# A minibinder against the helical face of TusC

A methionine stood out on the target, its flexible, sulfur-containing side chain met by two binder helices at once. The target was the sulfurtransferase complex subunit TusC from Gammaproteobacteria, and the binder was an 86-residue minibinder. Structures and binding outcomes alike came from computer prediction, not from lab measurement.

Target sequence: MSQPSKKILVVNRKSPYGSLRSREAIDTLLVASAYGVDVSALYLDDGVFQLVKSQHPEQIQSKNIAKMVSAFEMYDLKNIYVDEQSIAYRGLQAQDFVTPVKVLNTDQIKSLLHQQDQILSF

Starting binder sequence: SILRRELGPDADEVIRKMERKVYEELKGDPELIRRFKELFARKGGDVVAAKMGKRAREKGKKPADVVDEVLKTAFNLFELELEAAQ

Predicted starting complex, target first:
């Protein structure tokens, strides 16, 4: 009888611009998902911009992050959560994102956090 | 090799096609090919390729048909790795 898998949440709060932390978070998500780890991603605050389709392809960092996010589906990462308040404050909608997401309100985020065995913040 | 374990005899064509396309894309540069292979393995690329190849076979397609899509993603990640090393 297999043991229940550990639930891991990767929390992303920082803009894709000017930081390597968003790349590290995406690498963690891709590798963990490829190897069948029960991993989810939560995007809060400026972290929501990591998911946004690039409107200025000449901006290398934004284009590069969008390319990495587009790999989520191939790597079977399904549980991609976005904070409702963060996208509302920033004027973003689901169609602005490179990949499908699940929009969560504050109570749902609290429930999500309580369900995790480990939380990694980037 | 996970490709041989998961795809059996079909793995040979997948491997040969990937090696050919990597060689072509990197213009035969042995250092870039070595770095690409290291990154591909580190990112679980062979696991992804095996999963996609099995899914293709279940749909009546050849596992090797997934190679272009797998490598497109892998090269995108490789370009990011090279830029981060600047």

At the start, binder V48, M52, E69 and T73 surrounded that methionine, the target's M74. Binder L77 lay against target L30 and M68, while binder K43, R55 and E79 formed salt bridges with target D27, D76 and K67, respectively. Each variant was made from the best design so far, the incumbent, and compared with it. All edits were to the binder.

## Helices 3 and 4 and the loop between them

The modeled complex suggested that K43->L tightened binding relative to the starting design. On helix 3, leucine kept the backbone hydrogen bond to target Y75 but gave up the salt bridge to target D27, which binder R42 took over. Binder L80 lost its backbone hydrogen bond to target R23. The gain may have come from placing a nonpolar side chain at the interface while a neighbor still satisfied the acid. This variant became the incumbent.

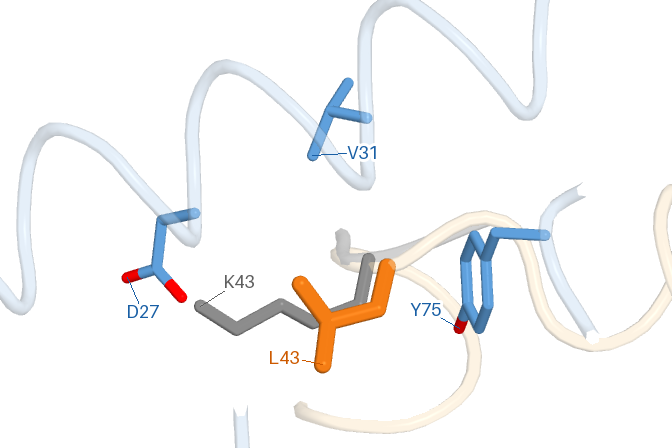
K43->L beside target D27, V31 and Y75, with the old side chain gray, the new one orange and target residues blue. Throughout, dashed lines are the polar contacts of just the one model drawn; the text counts only contacts that most of the models share.

Modeled next were L43->E, R55->I and N76->M, which together appeared to impair binding severely. Glutamate put a negative charge near target D27, and the bridge from binder R42 disappeared. Isoleucine on helix 4 could not replace the salt bridge to target D76. On helix 5, methionine settled against target K67, while binder T73 left target A71. Disrupted charge pairing was a plausible cause, though no edit was isolated.

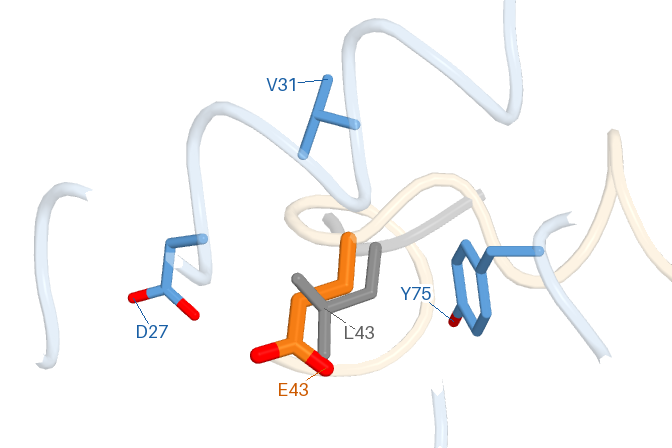
L43->E with target D27, V31 and Y75.

In the G44->A variant, predicted recognition of the target was essentially unchanged. The loop glycine had only grazed target Y35. Alanine rested its methyl group on that residue, and binder V47 gained contact with target A34. These small additions brought no evident benefit, so the incumbent kept glycine.

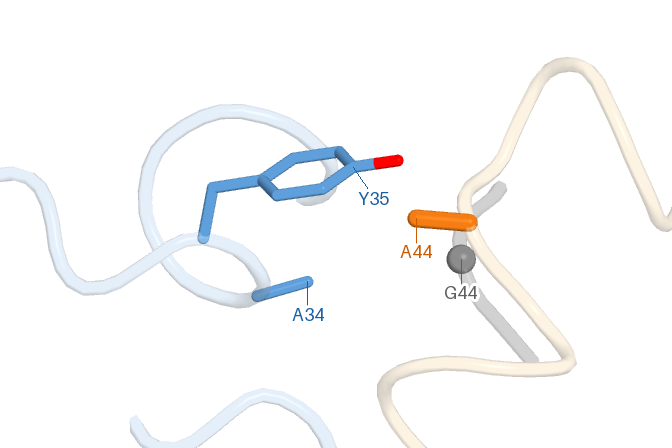
G44->A with target A34 and Y35.

Assessed the K51->E variant; the computed verdict was strongly detrimental. The lysine on helix 4 had hydrogen-bonded to the backbone of target A34, and the variant could not be placed reliably on the target. Lysine can donate a hydrogen bond to a backbone carbonyl and a charged glutamate cannot, which may explain the loss.

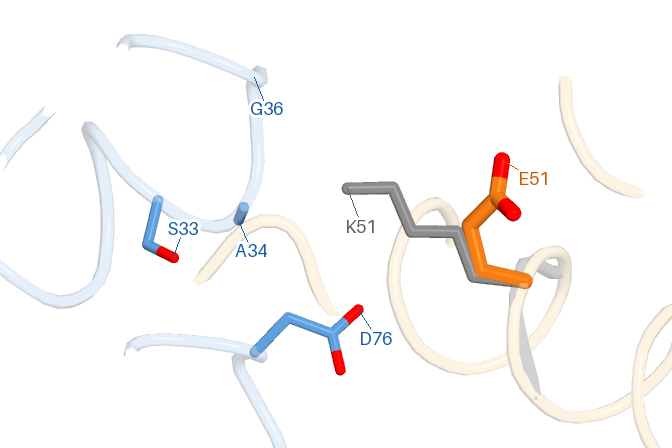
K51->E laid onto the earlier design's pose, with target S33, A34, G36 and D76.

The model suggested that V48->M with L80->D greatly loosened binding. Methionine on helix 4 retained valine's contacts with target M74 and Y75 and also reached target A34. Aspartate on helix 5 stayed against target N64 but lost leucine's contact with target M68. Either crowding at position 48 or a charge beside nonpolar surface at position 80 could have been responsible.

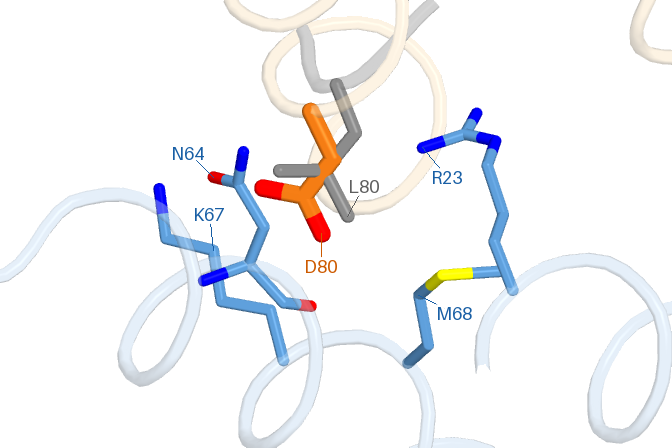
L80->D with target R23, N64, K67 and M68.

## Along helix 5

V70->A, when modeled, appeared to impair binding severely. Valine had only brushed target M74, and alanine made no lasting target contact. Binder T73 also lost target M74, and binder L43 lost its hydrogen bond to target Y75. New contacts from binder K51 to target D76 and from binder L80 to target R23 did not compensate. Such scattered changes suggested that valine helped position the binding helices.

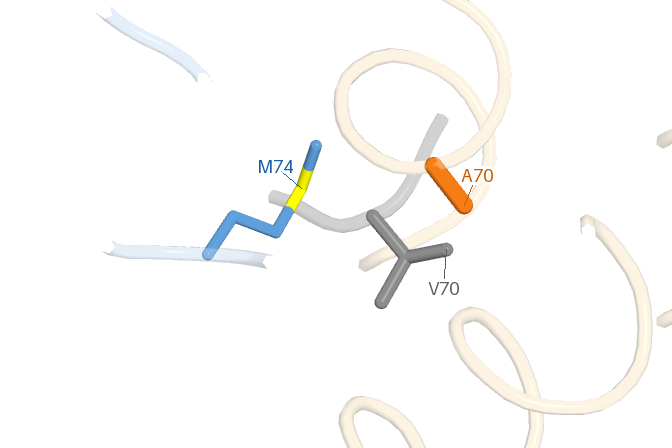
V70->A with target M74.

In the E79->R variant, predicted recognition was poorer. Glutamate had formed a salt bridge with target K67, whereas arginine found no stable partner. Reversing the charge removed an attraction to the lysine, the likeliest reason for the decline.

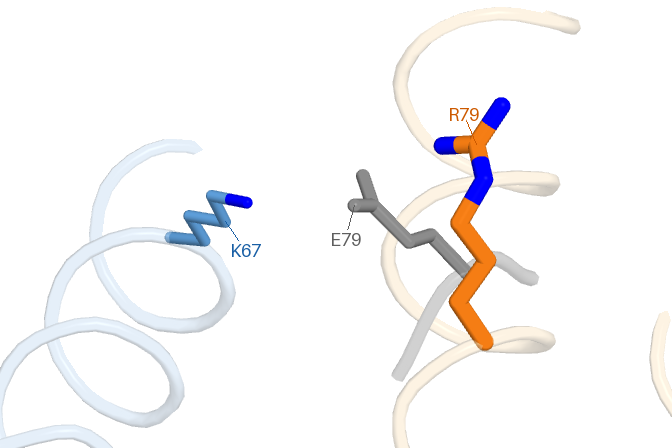
E79->R with target K67.

Assessed V70->A together with E83->T; the prediction was strongly unfavorable. Position 70 skimmed target M74 before and after, and position 83 likewise stayed at the fringe of target I60 and N64. These contacts did not explain the result, although V70->A had already caused a large loss alone.

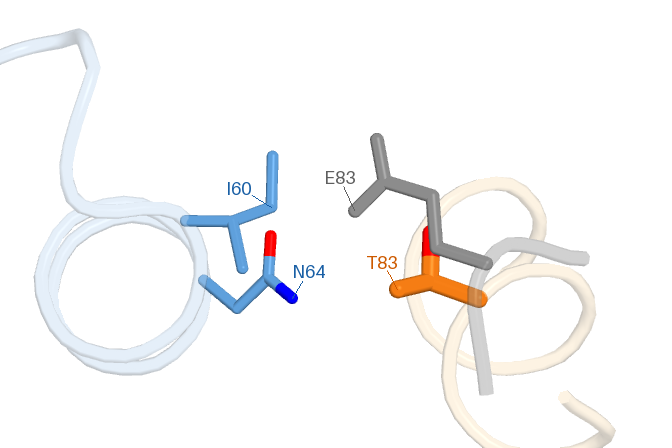
E83->T with target I60 and N64.

The prediction for L80->K was much looser binding than the incumbent's. Leucine had nestled against target N64 and M68, and with lysine no dependable binding arrangement emerged. A long, positive side chain probably suited neither the nonpolar methionine nor the nearby positive charges of target R23 and K67.

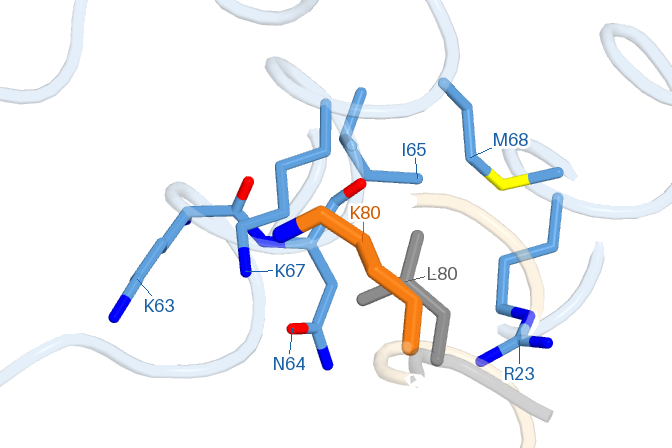
L80->K laid onto the earlier design's pose, with target R23, K63, N64, I65, K67 and M68.

Modeled alone, E83->S appeared to leave binding about the same. In the incumbent, glutamate made only glancing contact with target I60 and N64, and serine was similarly peripheral to target R23 and N64. The long acidic side chain seemed dispensable in this setting, but the edit was not carried forward.

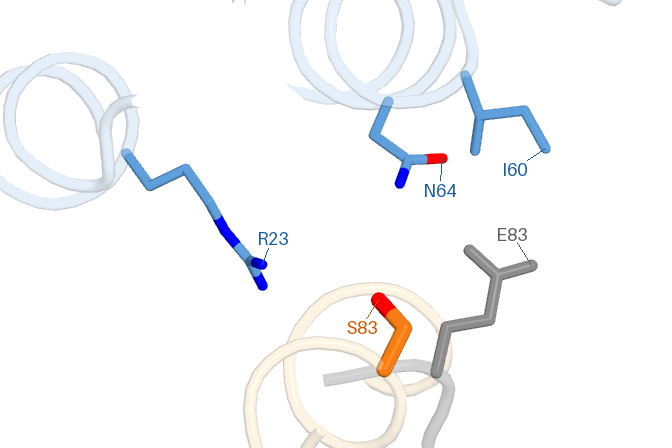
E83->S with target R23, I60 and N64.

In the variant carrying K72->E and N76->F, predicted recognition was far poorer. Binder K72 had made no persistent target contact, and binder N76 had scarcely reached target K67. The variant had no trustworthy placement, and those sparse earlier contacts could not show whether the charge reversal, the bulky ring or both were at fault.

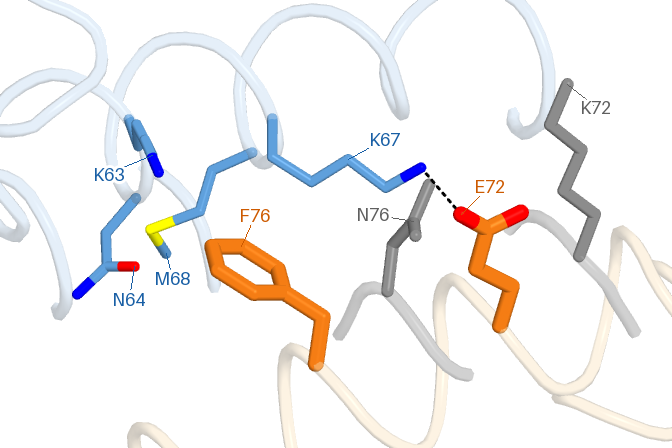
N76->F and K72->E with target K63, N64, K67 and M68.

Assessed N76->D with L80->A; the computed verdict was beneficial. Aspartate lay more closely against target K67, a reasonable charge match, though no salt bridge appeared. Alanine kept the contacts with target N64 and M68 and restored the backbone hydrogen bond to target R23. Binder L77 gained target A71, and binder A84 gained target R23. A smaller side chain may have let helix 5 sit closer, but neither edit was tested alone. Both entered the incumbent, joining K43->L.

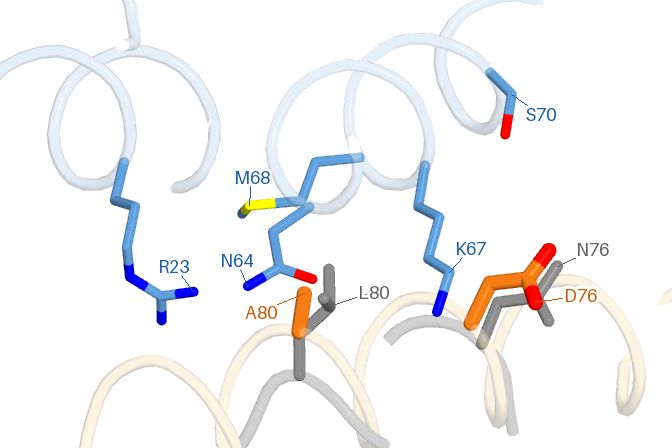
L80->A and N76->D with target R23, N64, K67, M68 and S70.

## Around the target's M74 and Y75

Modeling suggested that V48->F with E83->M loosened binding sharply. In the new incumbent, valine sat against target M74 and Y75, and glutamate hydrogen-bonded to target N64. The variant gave no convincing complex. Phenylalanine may have been too large for valine's space, and methionine lacked glutamate's polar end, but their effects could not be separated.

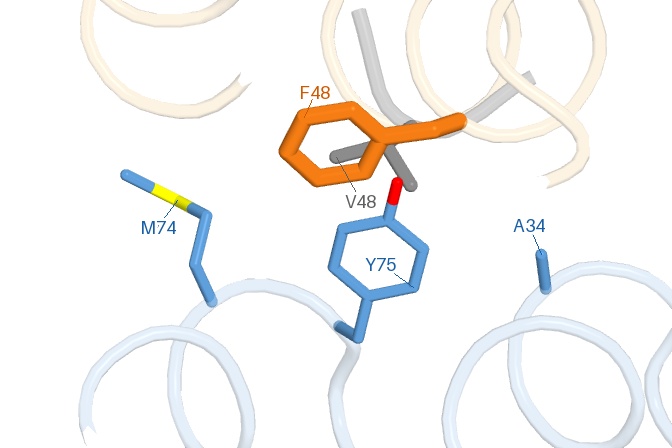
V48->F with target A34, M74 and Y75.

L43->E was then modeled by itself and appeared to impair binding severely. Leucine had supplied a backbone hydrogen bond to target Y75, and the variant's position on the target was uncertain. Repulsion from target D27 was a likely cause, consistent with the close approach of like charges in the earlier triple edit. Both lysine and leucine had been accommodated here, and the acid had not.

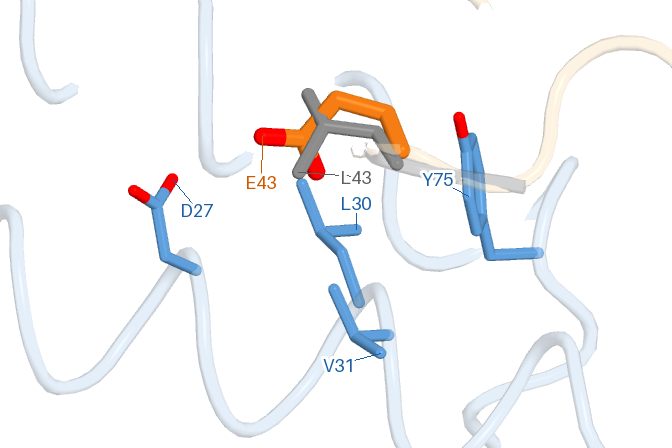
L43->E laid onto the earlier design's pose, with target D27, L30, V31 and Y75.

In the variant with V48->L and A80->Q, computed recognition was much poorer. Leucine still touched target M74 and Y75. Glutamine kept alanine's packing and added a hydrogen bond to target N64, but the backbone bond to target R23 vanished, as did the contact between binder L77 and target A71. Both edits added bulk, so either may have disturbed a close fit.

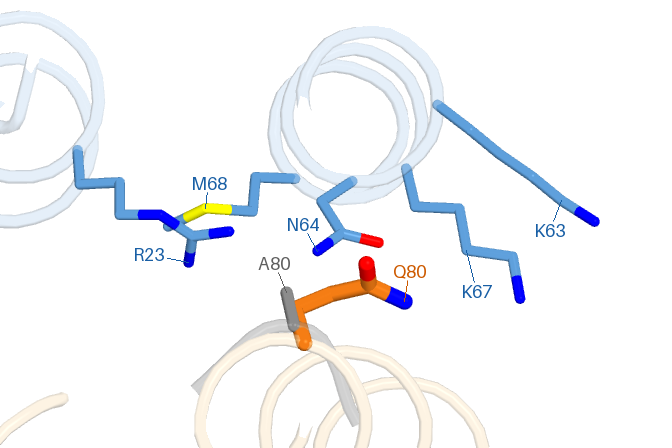
A80->Q with target R23, K63, N64, K67 and M68.

Assessed G45->L, V70->F and D76->R together; the prediction was favorable. Leucine on helix 4 packed against target Y75 and phenylalanine on helix 5 against target M74, where their predecessors had hardly reached. Arginine lay along target K67 as aspartate had, suggesting that this contact did not require a negative charge.

Binder E79 added packing with target K67, and the backbone hydrogen bond of binder A80 moved from target R23 to N64. Binder E69 and L77 lost target M74 and L30, respectively. Fuller nonpolar coverage of the methionine and tyrosine plausibly outweighed those losses, though no single edit could be credited. All three passed into the incumbent.

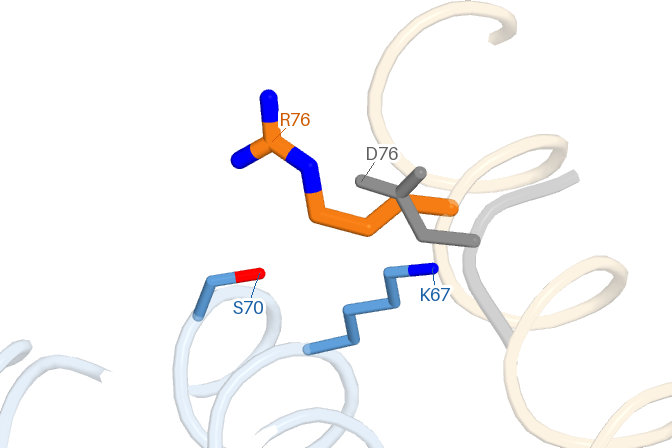
Binder edit D76->R with target K67 and S70.

## The charged flanks at the target's D27 and K67

The modeled complex suggested that R42->Q greatly loosened binding. Arginine on helix 3 had formed the salt bridge with target D27, while the shorter, neutral glutamine only grazed target D27 and V31. Binder R76 gained a hydrogen bond to target S70, but binder A80 lost its bond to target N64 and binder A84 left target R23. The bridge seemed to help anchor the wider interface.

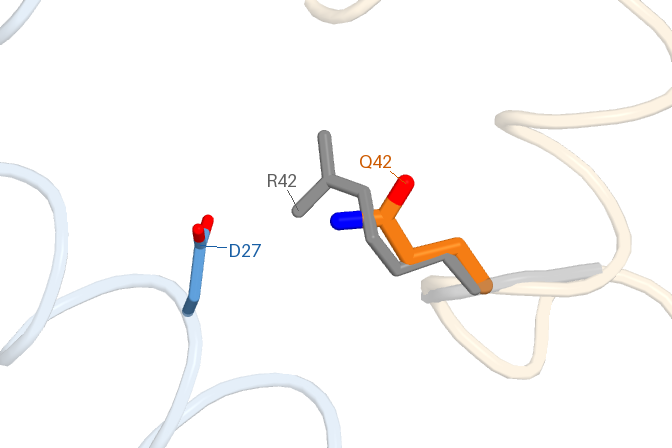
R42->Q with target D27.

Modeled together, T73->N, R76->E and A80->L appeared to impair binding severely. Asparagine kept target M74 but lost threonine's contact with target A71. Glutamate left target K67 despite its complementary charge and only skimmed target S70. Leucine touched target N64, K67 and M68 without alanine's backbone hydrogen bond. Binder E79 lost its packing and binder E83 its salt bridge with target K67, and binder A84 lost target R23. Helix 5 had probably shifted under the combined edits.

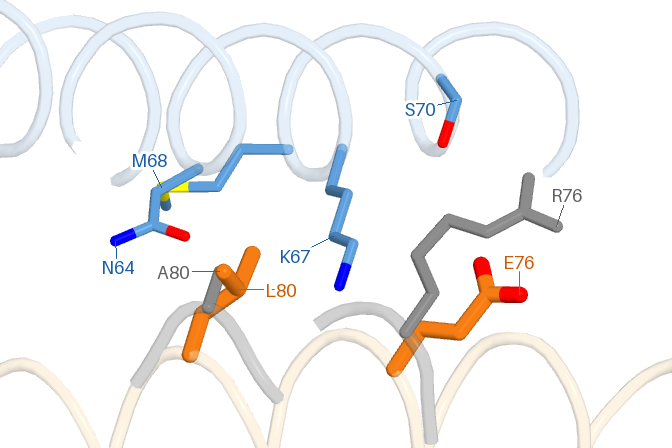
A80->L and R76->E with target N64, K67, M68 and S70.

In the variant with L45->H and E79->D, predicted recognition was far poorer. Leucine had covered target Y75, and glutamate had both lain against target K67 and paired with its charge. No reliable complex emerged for comparison. Histidine's greater polarity and aspartate's shorter reach were both possible causes.

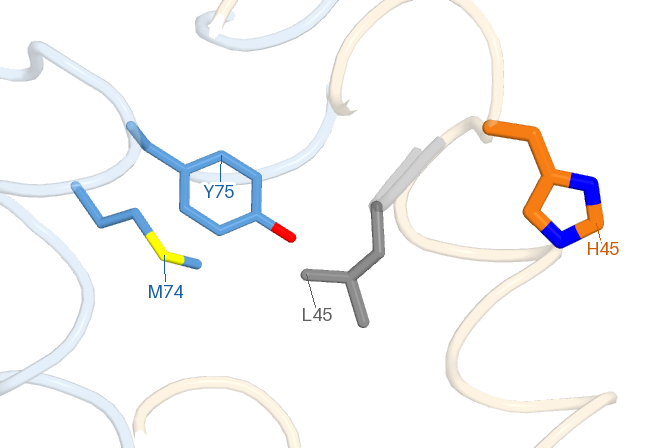
L45->H laid onto the earlier design's pose, with target M74 and Y75.

## The whole interface

The best design was the incumbent formed by G45->L, V70->F and D76->R. Relative to the start, it carried K43->L, G45->L, V70->F, N76->R and L80->A. It was predicted to bind far better than the starting design, and its interface was modeled with confidence.

Final binder sequence: SILRRELGPDADEVIRKMERKVYEELKGDPELIRRFKELFARLGLDVVAAKMGKRAREKGKKPADVVDEFLKTAFRLFEAELEAAQ

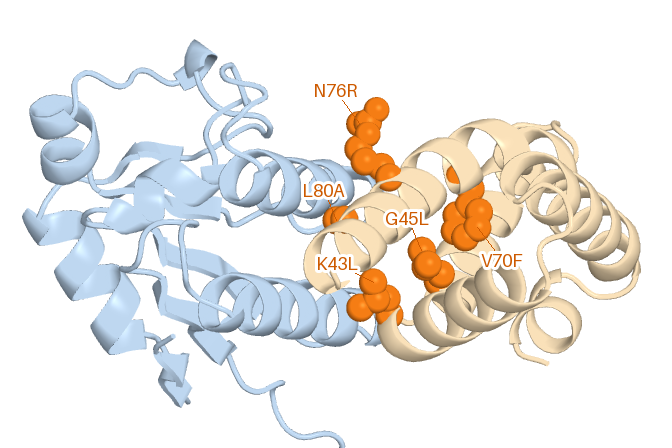
The whole final complex, with the target pale blue, the binder pale orange and side chains that differ from the start as orange spheres.

The predictions favored a largely nonpolar cover over target M74 and Y75, supplied by binder L45, V48, M52, F70 and T73. Binder V47 extended it to target Y35, and binder L77 to target M68 and A71. Size preferences seemed local. Shrinking position 70 to alanine was costly, whereas every variant that enlarged V48 fared badly, though always with a second edit present.

Around that patch, the predictions favored matched polar partners: binder R42 for target D27, binder K51 for the backbone of target A34, and binder E79 for target K67, each supported by a single-edit variant. Binder R55 paired with target D76 but was never edited alone. Leucine did best at binder position 43, and alanine at position 80 had support only from combined edits. Position 76 showed no simple charge preference, and position 83 tolerated serine in an earlier incumbent.

The models argued against an acid at binder position 43 or 51, a positive charge at 79 or 80, and a neutral replacement for R42.